# Fitting a minibinder to an Echinicola response regulator

How do you grip a surface where oily side chains sit among charged ones? Covering the oily parts is favorable, but nearby charges may lose their water in the process and need partners in return. That is the problem facing a 69-residue helical minibinder on this response regulator from Echinicola. All structures and effects on binding here are predictions, and they may be mistaken.

The target, possibly one domain of the full protein: MSKVVILEKDFDLADNIKEILSYKNYEVCSIGSGINSKALVNRFSPSFVILGTRLNGGKDGIETARDIRKDYSCPLLFLSTNENSESIRKLIKRIPNSFILQKPFSIKSLHLAVDQVLSPKQ

The starting binder: MKVTLEDYLKMSSKARVRFINRLMAQGKPSPEQRIRINLLKSQLKDPSYSKEQQEQIRKQFSELLKEVQ

Computed backbone of the complex, before any changes:
């Protein structure tokens, strides 16, 4: 069973993603803060991480992703909005094994993004 | 009489729950359609989207309401 960690401060959105992925037999754990994210990734051993660019607790998604990348190579799927500047997109592209899903997304586009994230590298 | 998106948005939270429960009792929303409704409801509430994105979300929700009624 594939495992997913969701780091997203919008709990309604996190719950929606959890519902969508649980329907596809993913085991999902979510938190709204980046502070404890590495501990959660370590304990849960997710196949990939979905994260918002803005999180609770003063540590944003970019900082959180960099901290995770220090110790883990799992794919990171960022949720991006029009509010995310081109500079934020450039910062994400500098983080290895990272992908972007633009909000608002459909159930179909979420599944396509997950398929891309989990695809073997060529 | 079919409930429009505008009708739905005027409802209280309690009325929205009763509306969805009535549709479920009629066997209308499939489990997948219910998940779509929940996602679109969440997206409608998010003020961070552009006006154009909000209009697209409203259009999608309006079409889904037609499908499930």
């Amino acid at each position: 069973m594939s495992k997913v960690v969701i780091l997203e401060k919008d709990f309604d959105l996190a719950d929606n993603i959890k519902e969508i992925l649980s329907y596809k037999n993913y085991e999902v754990c979510s938190i709204g803060s980046g502070i404890n994210s590495k501990a959660l990734v370590n304990r849960f051993s997710p196949s990939f991480v979905i994260l918002g660019t803005r999180l609770n607790g003063g540590k944003d998604g970019i900082e959180t992703a960099r901290d995770i990348r220090k110790d883990y190579s799992c794919p990171l799927l960022f949720l991006s909005t029009n509010e995310n500047s081109e500079s934020i997109r450039k910062l994400i592209k500098r983080i290895p094994n990272s992908f972007i899903l633009q909000k608002p997304f459909s159930i179909k586009s979420l599944h396509l993004a997950v398929d891309q994230v989990l695809s073997p590298k060529q | 009489m079919k409930v429009t998106l505008e009708d739905y948005l005027k409802m209280s939270s309690k009325a929205r729950v009763r509306f969805i429960n009535r549709l479920m009792a009629q066997g209308k929303p499939s489990p997948e359609q219910r998940i779509r409704i929940n996602l679109l409801k969440s997206q409608l509430k998010d003020p961070s989207y552009s006006k154009e994105q909000q209009e697209q979300i409203r259009k999608q929700f309006s079409e889904l309401l037609k499908e499930v009624q």

The binder's third helix lies against the target's helical residues Asn16, Glu19, Ile20, Tyr23 and Ile107. The binder's following loop and fourth helix meet target loops carrying Asp10, Lys103 and Pro104. Every edit is to the binder, and each mutant is made from and ranked against the working design, the best one so far.

1. What does I35L, in the third helix, do? The mutant ranks higher and becomes the working design. Ile35 rests against the target's Glu19, Ile20, Tyr23 and Ile107, and Leu35 keeps all but Ile107. The binder's Leu39 takes up Ile107 while leaving Asn16, and its Ser42 and Gln43 gain contact with the target's Asp12 and Pro104, respectively. Leucine is just as oily as isoleucine but branches farther from the backbone, which may let the helix settle more comfortably.

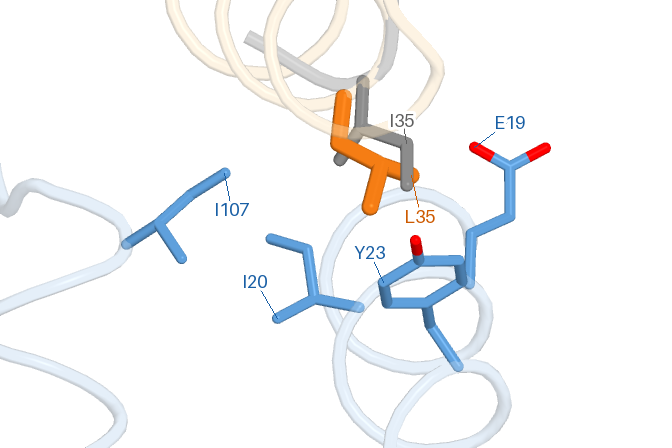
I35L beside the target's Glu19, Ile20, Tyr23 and Ile107, with the old side chain in gray, the new one in orange and target residues in blue. These views use one predicted model apiece and draw its polar contacts as dashes; the text follows the consensus of the predictions, so the two can differ.

2. How does S48D fare in the loop after the third helix? It ranks lower. Ser48 only grazes the target's Thr81 and Glu83, whereas Asp48 forms a salt bridge with Arg54, and the binder's Asp46 gains one with Lys103. These attractive pairings do not explain the drop, though exposed salt bridges often barely repay the cost of displacing water.

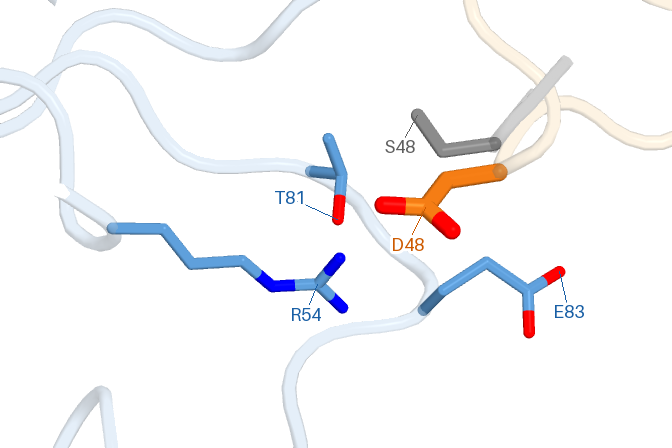
S48D with the target's Arg54, Thr81 and Glu83.

3. What about R22E, a charge reversal in the second helix? The ranking is essentially unchanged, and the edit is not kept. Neither arginine nor glutamate makes lasting contact with the target from here, which probably explains the indifference.

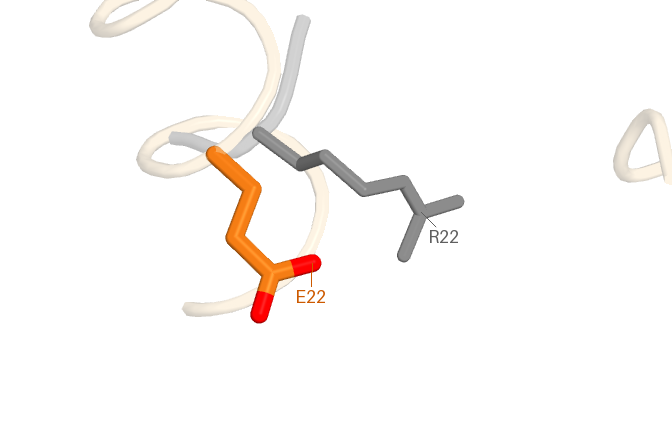
R22E, with no target residue near enough to draw.

4. What happens with D46Y, in the loop? The mutant ranks lower. Asp46 sits close to the like charge of the target's Asp10. Tyr46 instead leans against Asp10 and hydrogen-bonds to it, while the binder's Lys45 gains a salt bridge to the same residue. That looks like a repair, so the contacts leave the loss unexplained. The ring may be too bulky for this loop.

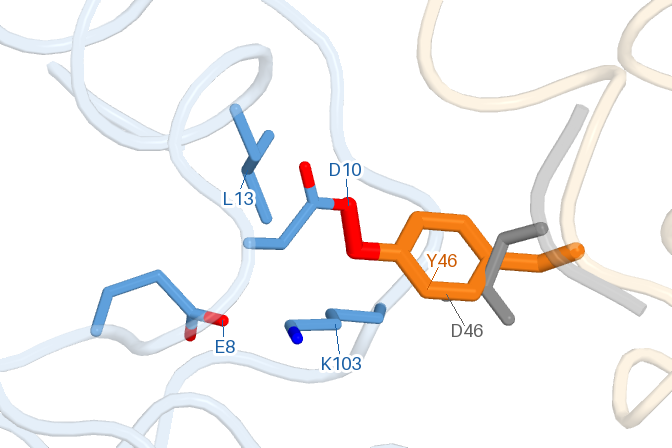
D46Y among the target's Glu8, Asp10, Leu13 and Lys103.

5. Does K41L, in the third helix, matter? It ranks about level, and Lys41 stays. Although this helix carries much of the interface, neither side chain at 41 engages the target, so the leucine has no evident partner to cover.

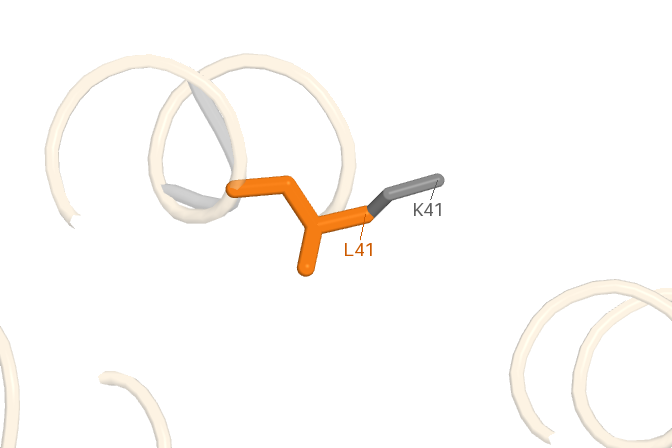
K41L, with no target residue within drawing range.

6. How do R22E, S30T and S48D behave together? The combination ranks lower. Position 22 and loop position 30 stay clear of the target before and after. Asp48 again pairs with the target's Arg54 and now lies against Thr81, while the binder's Asp46 leaves Asp10 and pairs with Lys103. The result resembles S48D alone, and again the contacts offer no clear cause.

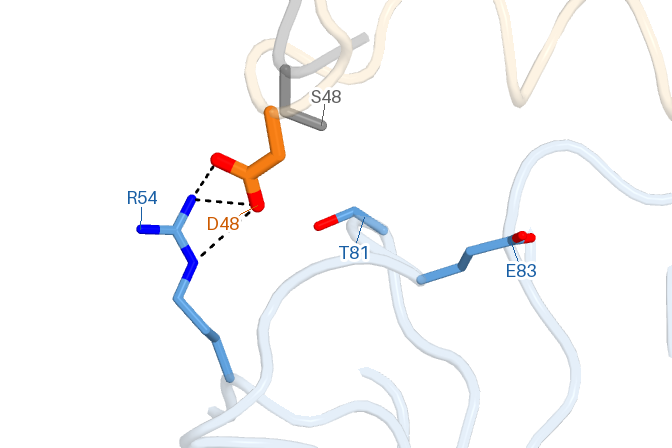
S48D in this triple mutant, with the target's Arg54, Thr81 and Glu83.

7. What comes of Q53Y, in the fourth helix? It ranks far lower. In the working design, Gln53 nestles against the target's Asn82 and Pro104. With tyrosine, the binder cannot be placed reliably, so there are no new contacts to interpret. A rigid ring may not fit where the slimmer, flexible glutamine does.

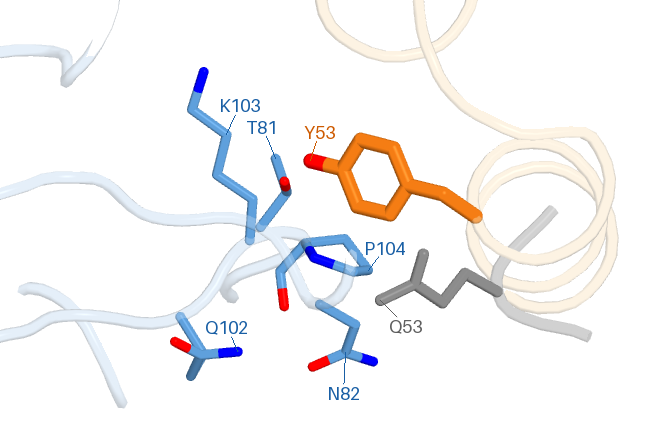
Q53Y near the target's Thr81, Asn82, Gln102, Lys103 and Pro104.

8. And V17A, R36Q and Q60S as a set? The ranking hardly moves, and none is adopted. Position 17 in the second helix and position 60 in the fourth have no persistent target contact in either form. In the third helix, Gln36 touches the target's Ile107 as Arg36 does, suggesting that this contact relies on the side chain's carbon stem more than its charge.

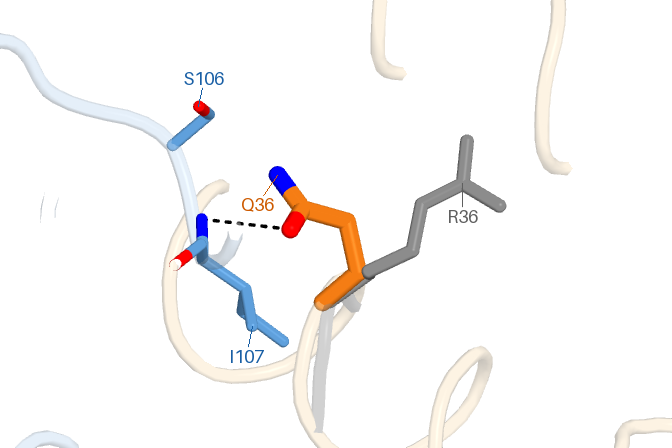
R36Q next to the target's Ser106 and Ile107.

9. Where does K45L, in the loop, land? It comes out roughly even, so the working design stands. Lys45 lies along the target's Asp12 and forms a salt bridge with it. Leu45 gives up both interactions, and the binder's Ser42 also loses touch with Asp12. That salt bridge apparently contributes little to predicted binding.

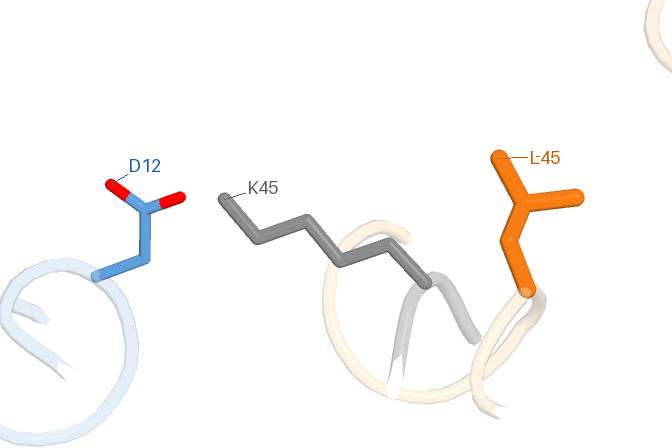
K45L with the target's Asp12.

10. What is the effect of D46R, reversing a loop charge? The mutant ranks lower. Arg46 turns the like-charge encounter with the target's Asp10 into a salt bridge, but brings its positive charge near Lys103. The binder's Ser42 also loses Asp12. With opposite target charges flanking this position, arginine seems to trade one repulsion for another and, like tyrosine, it adds bulk.

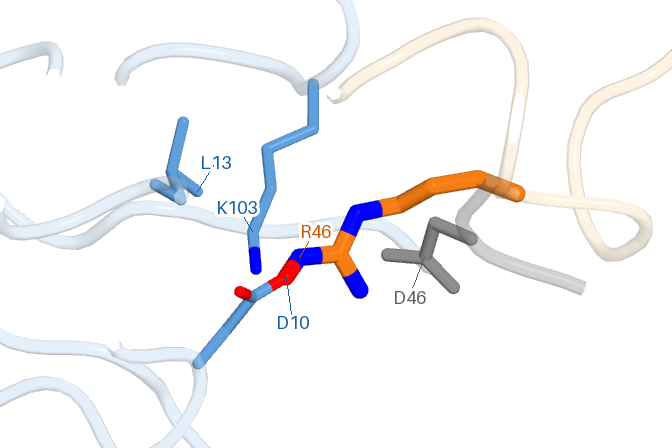
D46R among the target's Asp10, Leu13 and Lys103.

11. How does the third helix take L35R? This mutant ranks far lower. Leu35 covers the target's Glu19, Ile20 and Tyr23, while the arginine version yields no trustworthy bound arrangement. Glu19 might seem an inviting partner, but a charged group is probably a poor cover for the oily surfaces of Ile20 and Tyr23.

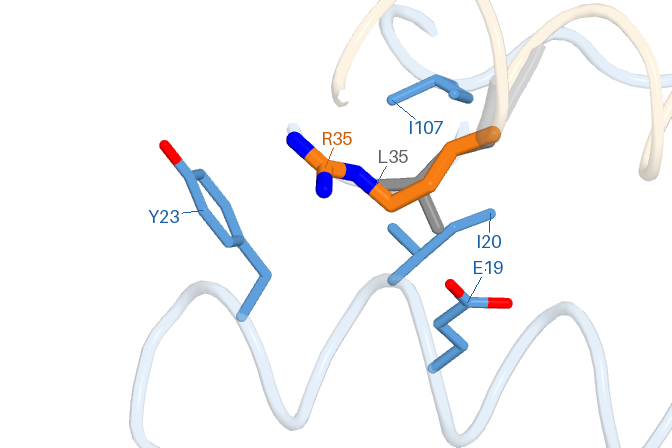
L35R by the target's Glu19, Ile20, Tyr23 and Ile107.

12. What do K10S, L35N and L39F do in combination? They rank far lower, with the binder's placement left uncertain. In the working design, Lys10 of the first helix is off the interface, Leu35 holds its usual patch, and Leu39 lies against the target's Phe105, Ser106 and Ile107. Making one leucine polar and the other bulkier plausibly spoils the fit, but the blame cannot be divided.

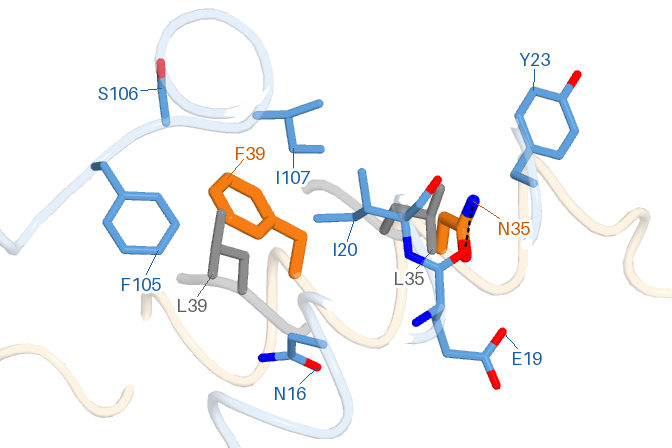
L39F and L35N with the target's Asn16, Glu19, Ile20, Tyr23, Phe105, Ser106 and Ile107.

13. What follows from E32Q, R36N and Q53E? The mutant ranks lower. In the third helix, Glu32 rests on the target's Tyr23, whereas Gln32 merely brushes Ile107, and Asn36 preserves the contact that Arg36 makes with Ile107. Glu53 keeps Pro104 and hydrogen-bonds to Asn82, while the binder's Ser42 loses Asp12. Lost coverage of Tyr23 or the added charge at 53 could be responsible, but neither is tested alone.

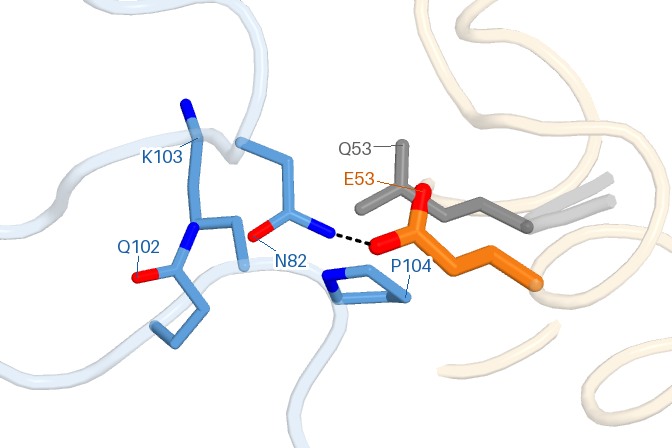
Q53E beside the target's Asn82, Gln102, Lys103 and Pro104.

14. How about L35F, S42N and I57K? Together they rank far lower, and no dependable complex emerges. Besides replacing Leu35, they remove Ser42, which touches the target's Asp12 and hydrogen-bonds to Asn16, and the fourth helix's Ile57, which sits against Pro104. Crowding at 35 or 42, or a charge in place of an oily contact at 57, could each be at fault.

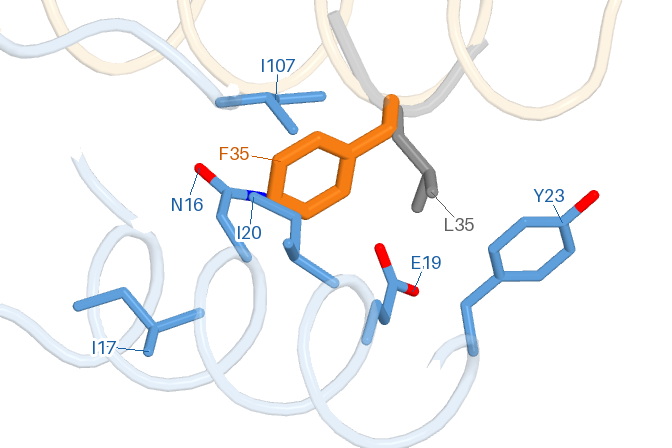
L35F, with the mutant laid onto the earlier design's pose, near the target's Asn16, Ile17, Glu19, Ile20, Tyr23 and Ile107.

15. What happens when R22E, P29A and S48D are combined? The mutant ranks far higher, and all three edits enter the working design. Positions 22 and 29 remain off the interface, while Asp48 pairs with the target's Arg54 and lies against Thr81. The binder's Arg34 gains a salt bridge to Glu19, its Leu39 reaches Ile20, and its Ser42 reaches Leu13. Binder Asp46 moves away from Asp10, and binder Gln53 lets go of Pro104. Replacing the rigid proline in the loop before the third helix may let that helix reseat, but P29A is never tested alone, so the gain belongs to the combination.

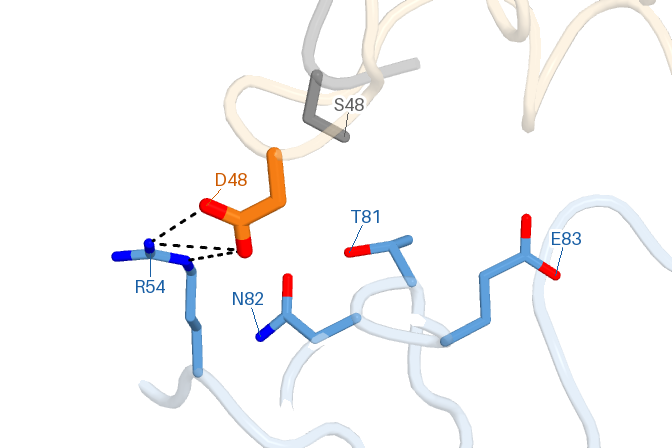
S48D in this combination, with the target's Arg54, Thr81, Asn82 and Glu83.

16. How does D46L fare in this background? It ranks lower. Asp46 now forms a salt bridge with the target's Lys103, and Leu46 replaces that with simple contact against Asp10 and Lys103. An oily group offers neither charge a partner. Since tyrosine and arginine also lose, a small acidic side chain seems to suit this spot.

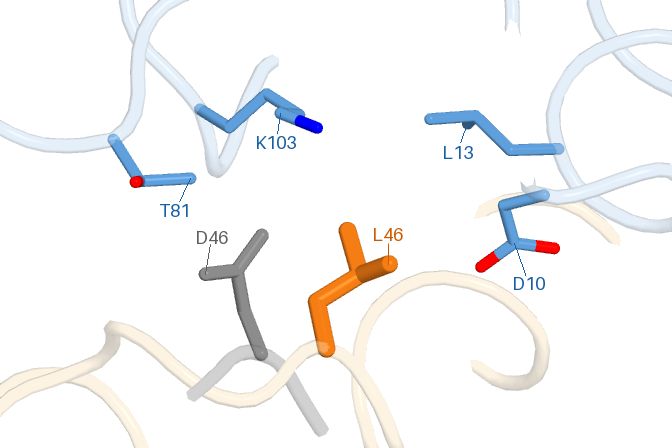
D46L among the target's Asp10, Leu13, Thr81 and Lys103.

17. What does L35E do in the third helix? The mutant ranks far lower. Glu35 touches and hydrogen-bonds to the target's Tyr23, but abandons the leucine's contacts with Glu19 and Ile20. The binder's Arg34 also loses its salt bridge to Glu19. With both charges faring badly at 35, oily coverage appears to matter more than a polar partner.

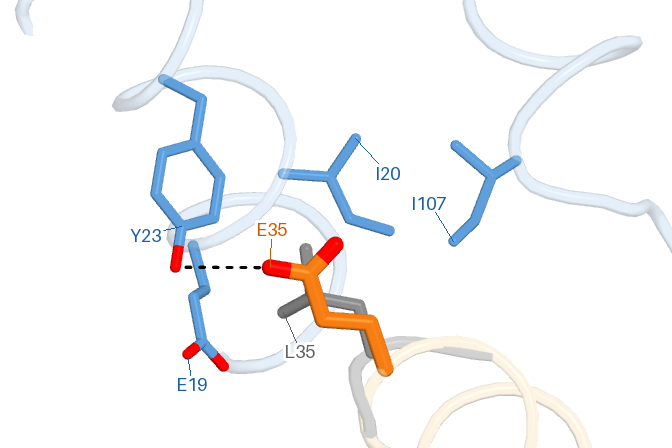
L35E with the target's Glu19, Ile20, Tyr23 and Ile107.

18. What if D48S restores the loop's original serine? It ranks lower, and Asp48 stays. Serine only skims the target's Arg54, Thr81 and Glu83, losing the salt bridge. Farther off, the binder's Leu39 loses Ile20, and its Ser42 and Gln43 lose Leu13. Asp48 therefore helps alongside Glu22 and Ala29, perhaps by holding the helix in place, even though it hurts without them.

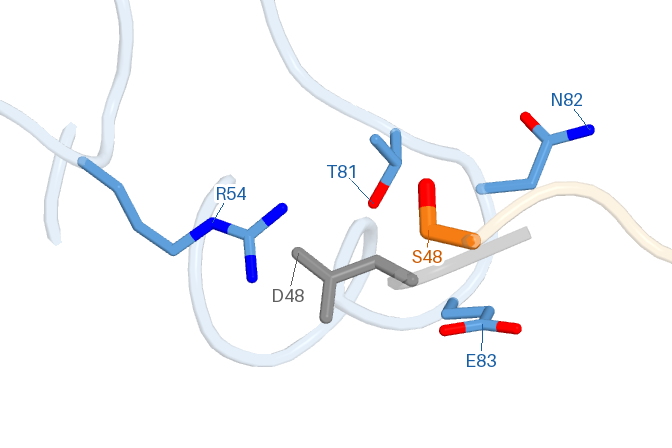
D48S with the target's Arg54, Thr81, Asn82 and Glu83.

The best design overall is mutant 15, carrying R22E, P29A, I35L and S48D. It ranks far higher than the start, and its interface is predicted with confidence.

Its sequence: MKVTLEDYLKMSSKARVRFINELMAQGKASPEQRLRINLLKSQLKDPDYSKEQQEQIRKQFSELLKEVQ

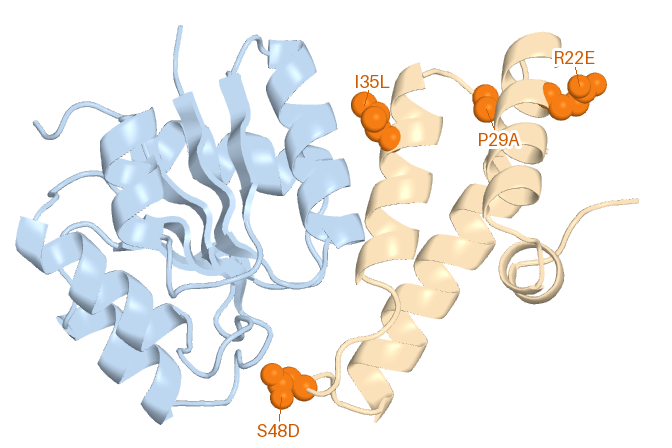
The final complex, with the target in pale blue, the binder in pale orange and side chains that differ from the start as orange spheres.

So what does this target want? The predictions favor a third helix with leucine at 35, covering the target's Glu19, Ile20 and Tyr23, and leucine at 39, against Ile20, Phe105, Ser106 and Ile107. Around that oily center, the binder's Arg34 pairs with Glu19, its Ser42 and the backbone of its Asn38 hydrogen-bond to Asn16, and its Gln43 bonds to the backbone of Phe105. Binder Tyr49 and Ile57 cover Pro104. Of these positions, only 35 is tested by single edits.

In the binder's loop, the predictions favor aspartate at 46, facing the target's Lys103, and at 48, facing Arg54, the latter only in the company of Glu22 and Ala29. Positions 36, 41 and 45 appear more forgiving. They disfavor a charge at 35, larger replacements at 46 and tyrosine at 53, and they give no reason to trust a new salt bridge unless the rest of the interface fits with it.